Side-chain changes in a helical minibinder against a DUF2911 protein

The target is a DUF2911 domain-containing protein from Acidobacteriota, possibly a single domain of it: MRTLTSLAGLVCLFSVASFAQDSQTAYCDFTDGGEVSMRYNPTVKDEPRNGRVWSPGITLFVQVPLKLGGREIPLGAYTVLMIPDKKNWTLIVSKNVTSGAQYNAAEDVARAPMEIGEIPEATKQLQLAFAHMSAKQCSLRVYYQKTGAFVDFLEQ

The starting binder has 85 residues: DQEEIFEIYRAIPEELDIIYEENPNDEEKFLIKSKLYYLRQKKELKKILKKNGKKDKDAKIYIDYFEAKVAHYMEKKLKKMKELQ

Predicted starting complex, target first:
Amino acid sequence: MRTLTSLAGLVCLFSVASFAQDSQTAYCDFTDGGEVSMRYNPTVKDEPRNGRVWSPGITLFVQVPLKLGGREIPLGAYTVLMIPDKKNWTLIVSKNVTSGAQYNAAEDVARAPMEIGEIPEATKQLQLAFAHMSAKQCSLRVYYQKTGAFVDFLEQ
Amino acid sequence: DQEEIFEIYRAIPEELDIIYEENPNDEEKFLIKSKLYYLRQKKELKKILKKNGKKDKDAKIYIDYFEAKVAHYMEKKLKKMKELQ
Repeated sequence: MRTLTSLAGLVCLFSVASFAQDSQTAYCDFTDGGEVSMRYNPTVKDEPRNGRVWSPGITLFVQVPLKLGGREIPLGAYTVLMIPDKKNWTLIVSKNVTSGAQYNAAEDVARAPMEIGEIPEATKQLQLAFAHMSAKQCSLRVYYQKTGAFVDFLEQ
Repeated sequence: DQEEIFEIYRAIPEELDIIYEENPNDEEKFLIKSKLYYLRQKKELKKILKKNGKKDKDAKIYIDYFEAKVAHYMEKKLKKMKELQ
């Protein structure tokens, strides 16, 4: 009777390895074992507004050198922000990961345009996912409300 | 600066693979050994973060990711145990 839930229940009972209740992590593993991850809170506190920098609280963990928008992103942790717009969005990778810090454009490591489209079913929460496109290519998908936004990270 | 922190992150899949391979049919022993690994590495991560001036909420960002990644790879191995059953 209790066999189907024992694995998840055991992890929760330990509390050591459980996911944070208000946070999620998206992973993309490149073929060579390199990894890129994004950790985020699905609950959006401040709504995106066209033309303004949106900071929903996304942390990017770069475990192998990456390329985004023609710029190299070295190993490290970064804050991810976006600028929504009608034609496309802009992804911003900032080296400032200090909690509560205001966005400062001087700290940008990379920027890249994101293609956008209308998703079939609007989401109430922020959802991030990676699609593994090739051996060294991960496509980030950002879904919120009726918008999907897409951009590729390349492994160096 | 961040190299020491990310060495801990990169080691997670490999170390959990070793624990799994030593205990492929013993879920309880795998969980016990994985928890011991987690506690030891979390302590080391906290030392490295303090050495690099990361305090309180800033350190929490790195520790939370460590915890999430350990949980993620433990879950993968537990699912594999179940499927081979």

The site centres on target strands bearing Y27, D29, E35 and F61, with Q63 and L75 in adjoining loops. Binder helices 1 and 3 lie against this surface, while helix 2 sits near the target's hydrophobic N-terminal segment. All structures here are modelled, so read every effect on binding as a prediction drawn from them. Each design is built on, and compared with, the best so far, called the incumbent.

The first design combines K69R and Y73E in helix 3 and is predicted to weaken binding. R69 keeps the lysine's salt bridge to target E35 but loses its hydrogen bonds to Y27 and Q63. E73 gives up the tyrosine's hydrogen bond to E35 and may be repelled by this acidic patch.

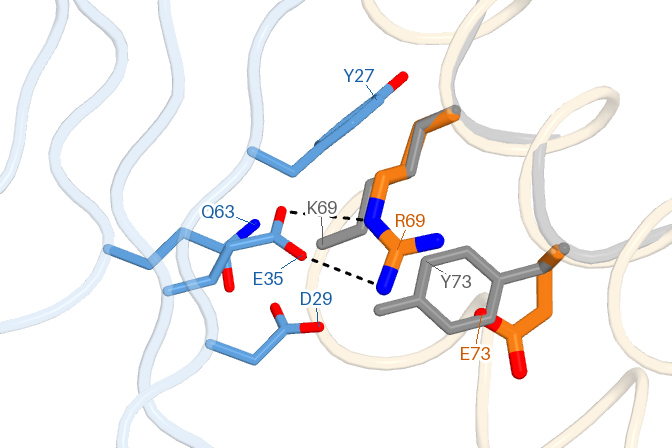
K69R and Y73E beside target Y27, D29, E35 and Q63, with old side chains gray, new ones orange and target residues blue. These views use one predicted model apiece and draw its polar contacts as dashes; the discussion ignores those that don't recur across predictions.

F6Y with A68L is predicted to weaken binding greatly, and no reliable bound arrangement emerges. In the incumbent, F6 of helix 1 nestles among target F61, V62, Q63, L75, G76 and A77, while the backbone of A68 in helix 3 hydrogen-bonds to Y27. Either an added hydroxyl or a bulkier leucine could crowd a close fit.

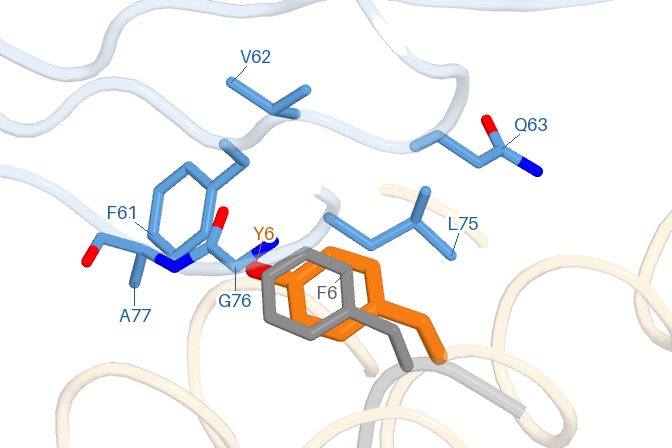
F6Y among target F61, V62, Q63, L75, G76 and A77.

Pairing E67L with A68S leaves predicted binding about level. L67 finds target F14, where the glutamate only grazed V16. The small serine preserves the backbone bond to Y27 and adds hydrogen bonds to T25 and Y27, yet these contacts bring no net benefit.

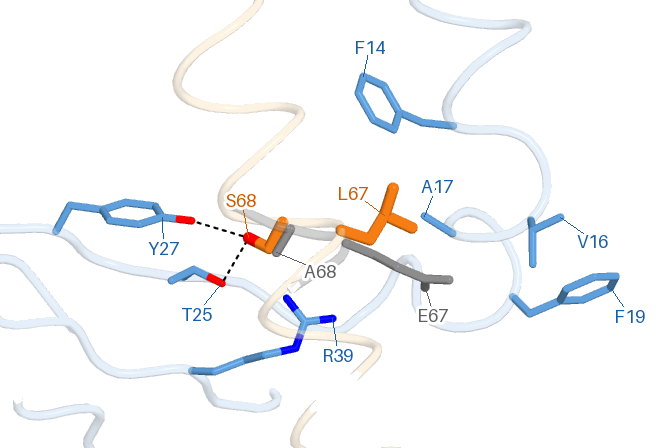
A68S and E67L near target F14, T25, Y27 and R39.

With Y9E and E75Q, the models predict much weaker binding. Y9 in helix 1 rests against target F61, whereas glutamate merely brushes Q63, and the binder's hydrogen bonds to the A77 and S99 backbones disappear. Binder position 75 makes no lasting contact either way, so a charge beside the aromatic patch is the likelier cause.

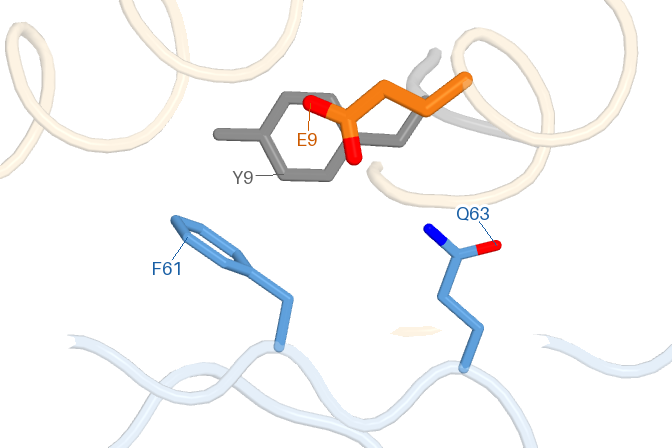
Y9E beside target F61 and Q63.

L31D and A68G together have little effect on predicted binding. Position 31 in helix 2 trades a glancing contact with target L10 for one with V11. Glycine loses the backbone bond to Y27, which suggests that this bond is dispensable.

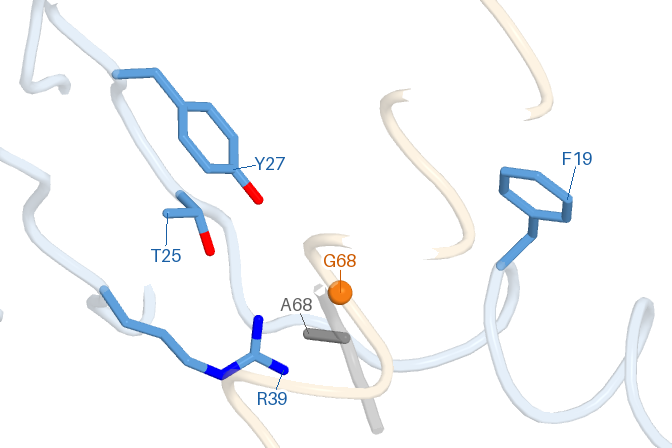
A68G near target F19, T25, Y27 and R39.

A steep drop in predicted binding follows K69L and L78K, with no dependable placement of the binder. Leucine cannot form the lysine's side-chain bonds to target E35 and Q63. Binder L78 has no stable target contact, but its replacement could affect helix 3 itself, so the blame cannot be assigned.

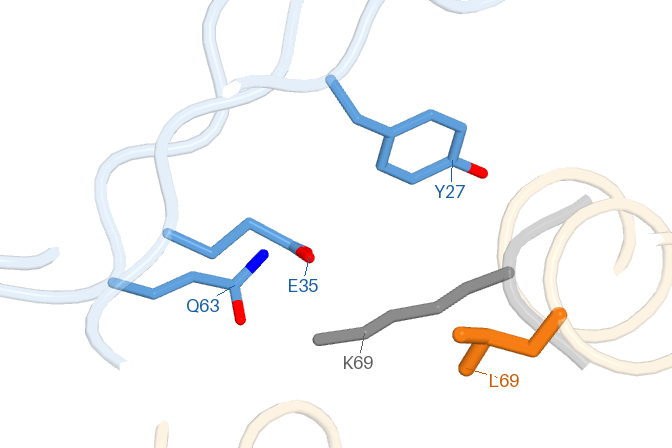
K69L, laid onto the earlier design's pose, beside target Y27, E35 and Q63.

The combination of E3L and A68V is predicted to weaken binding sharply. Binder position 3 still only skims target L75. V68 loses the backbone bond to Y27, and distant bonds to A77 and S99 also go. Since designs with glycine or serine hold level and those with valine or leucine fall, position 68 probably has little room.

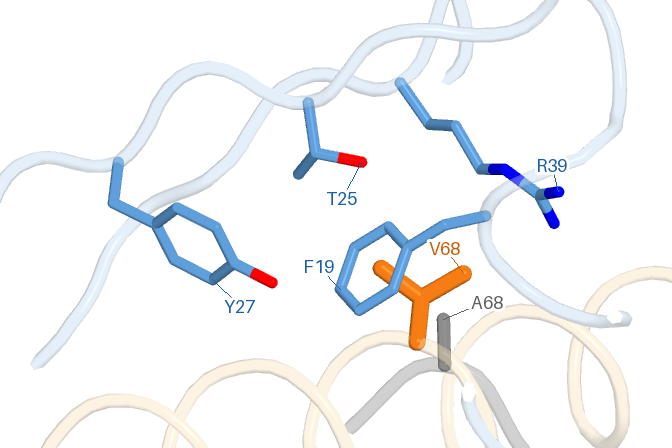
A68V near target F19, T25, Y27 and R39.

R10I together with L31I is predicted to strengthen binding. I31 settles against target L7 and L10, where leucine only grazed L10, plausibly a better hydrophobic fit. I10, like the arginine, lightly touches Q63 and L75. Binder Y65 gains packing with Q63 while F6 loses L75. Neither change is isolated, and both enter the new incumbent.

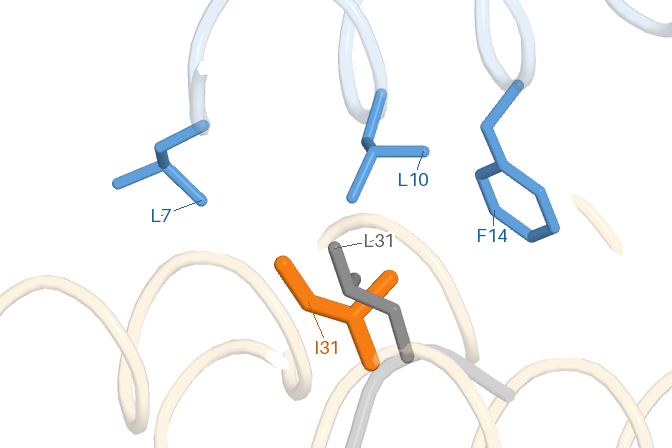
L31I beside target L7, L10 and F14.

Predicted binding holds steady with K35H and A71S. Histidine in helix 2 stays as marginal to target L13 as lysine was. In helix 3, S71 leaves F14, as does binder M74, so that packing appears nonessential here.

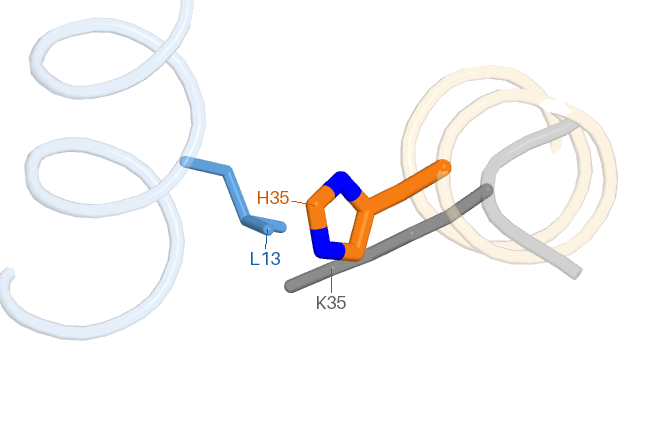
K35H next to target L13.

K35W plus Y73N is predicted to weaken binding. Tryptophan reaches target F14, an apparent gain over the lysine's faint contact with L13, but N73 loses the tyrosine's hydrogen bonds to D29 and E35. Both replacements of Y73 accompany a decline, suggesting that its reach to these acids matters.

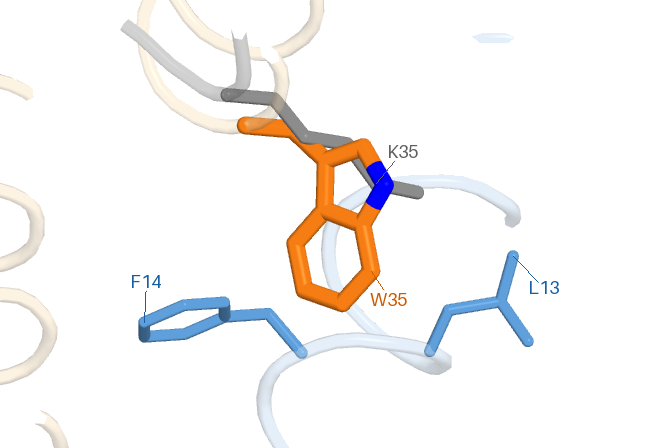
K35W beside target L13 and F14.

For K69L with H72R, predicted binding is essentially unchanged. L69 gives up the bonds to target E35 and Q63, while R72 stays against Y27 and forms salt bridges with D29 and E35. Arginine may compensate for the missing lysine, or the earlier K69L decline may owe more to L78K.

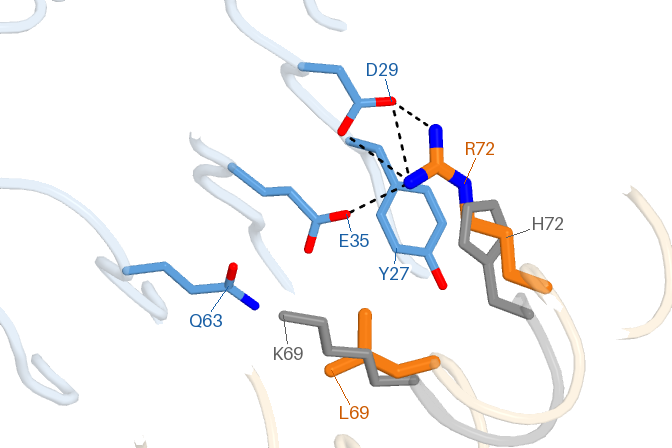
K69L and H72R facing target Y27, D29, E35 and Q63.

F6D and D58E are predicted to weaken binding severely, leaving the binder without a credible position. Aspartate puts a charge where the ring fitted against target F61 and V62, which is probably costly. Lengthening D58 in helix 3 could also disturb its contact with T98 and its bond to the S99 backbone.

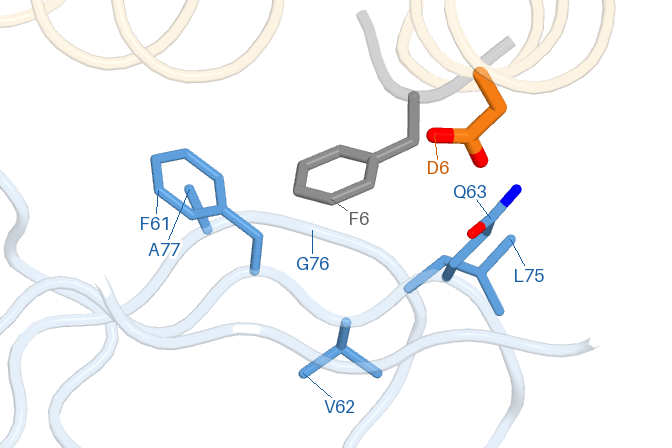
F6D among target F61, V62, Q63, L75, G76 and A77.

Combining Y9E with D64N brings a large predicted loss of binding, and the complex cannot be modelled with confidence. D64 in helix 3 only skirts target R39, though neutralizing it could remove some attraction. Y9E is common to two heavy declines, which again points to glutamate beside target F61.

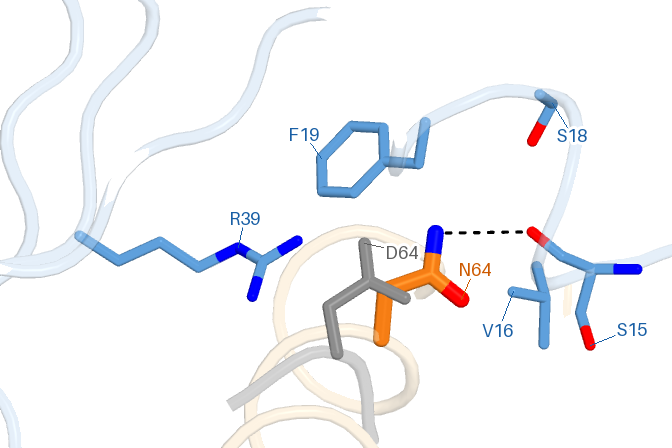
D64N near target S15, V16, S18, F19 and R39.

The design carrying I32E and K69I is predicted to strengthen binding. I69 lies against target E35, replacing the lysine's salt bridge and its bond to Q63, while position 32 in helix 2 stays clear of the target. The binder shifts: F6 regains L75, I10 meets Q63 and I61 meets F61, as Y9 leaves F61 and Y65 loses T25 and its bond to S37. The benefit may come from this reseating, though similar contacts appear with K69L and H72R without a gain. Both changes join the incumbent.

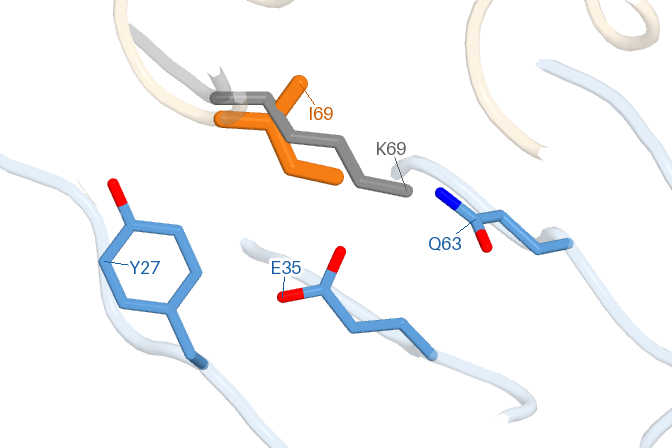
K69I beside target Y27, E35 and Q63.

E3K and D64K are predicted to weaken binding. K3 remains at the fringe of target L75, and K64 moves onto F19 from the aspartate's loose contact with S18 and R39. The contacts offer no clear explanation, although a positive charge near R39 may be unfavorable.

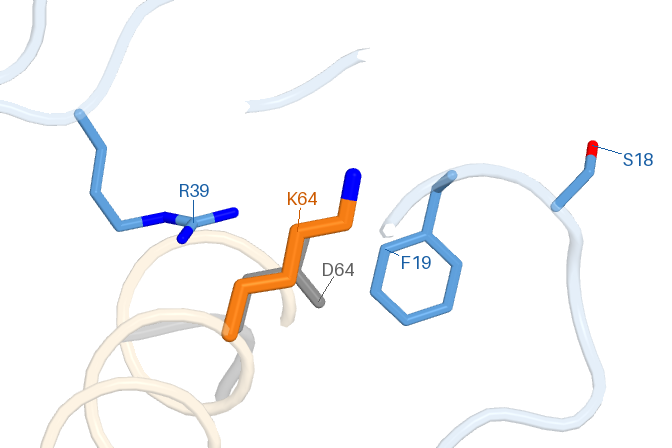
D64K near target S18, F19 and R39.

Introducing A71I and H72R makes no appreciable difference to predicted binding. I71 meets target F14 just as alanine does. R72 replaces the histidine's hydrogen bond to D29 with salt bridges to D29 and E35, but binder I69 loses E35 and Q2 loses its bond to A77. Gains and losses may cancel.

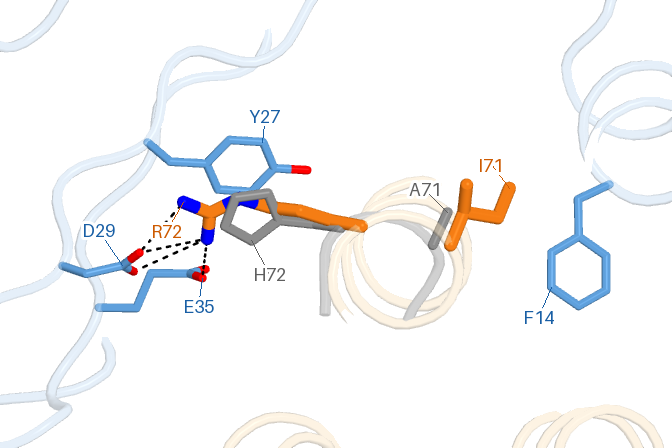
H72R and A71I near target F14, Y27, D29 and E35.

With F6V and Y38W, predicted binding weakens markedly. W38 in helix 2 keeps the tyrosine's contact with target F14, but V6 retains only L75 from the phenylalanine's pocket. Binder Q2 lets go of G76 and A77, and Y9 moves onto F61 and Q63. Valine seems too small to anchor helix 1.

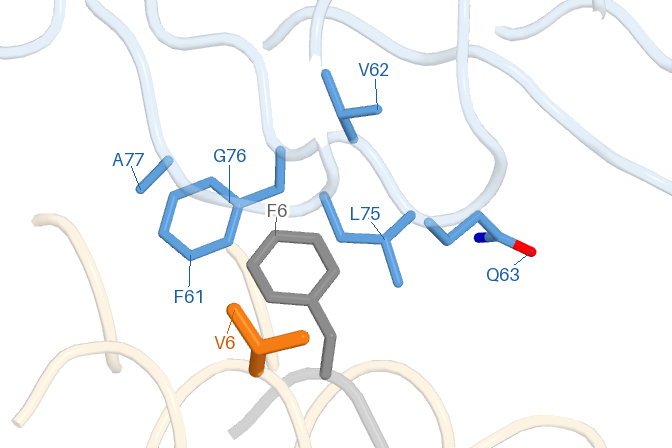
F6V among target F61, V62, Q63, L75, G76 and A77.

The best design carries R10I, L31I, I32E and K69I. It has a confidently modelled interface and is predicted to bind far more strongly than the start: DQEEIFEIYIAIPEELDIIYEENPNDEEKFIEKSKLYYLRQKKELKKILKKNGKKDKDAKIYIDYFEAIVAHYMEKKLKKMKELQ

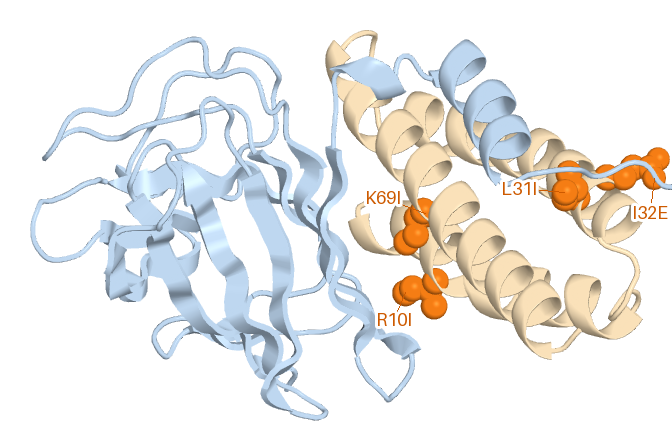
The final complex, with the target pale blue, the binder pale orange and side chains that differ from the start as orange spheres.

Changes come in pairs throughout, so preferences at single positions are inferences. The predictions favor phenylalanine at binder position 6, filling the pocket around target F61 and A77, and a small residue at 68, facing Y27. They favor keeping Y9 and Y73, and hydrophobic isoleucines at 10, 31 and 69. In the final model, binder Y65 spans target E35, S37, R39, F61 and Q63, while Q2 and D58 bond to the target backbone and H72 and K76 engage D29. Binder Y38, V70, A71 and M74 cover target F14.

The predictions argue against tyrosine, aspartate or valine at binder position 6, glutamate at 9, and valine or leucine at 68, and they give no support to replacing E3 or D64. Extra salt bridges to target D29 and E35 bring no predicted gain, so close, uncrowded packing appears to matter more here than added charge pairs.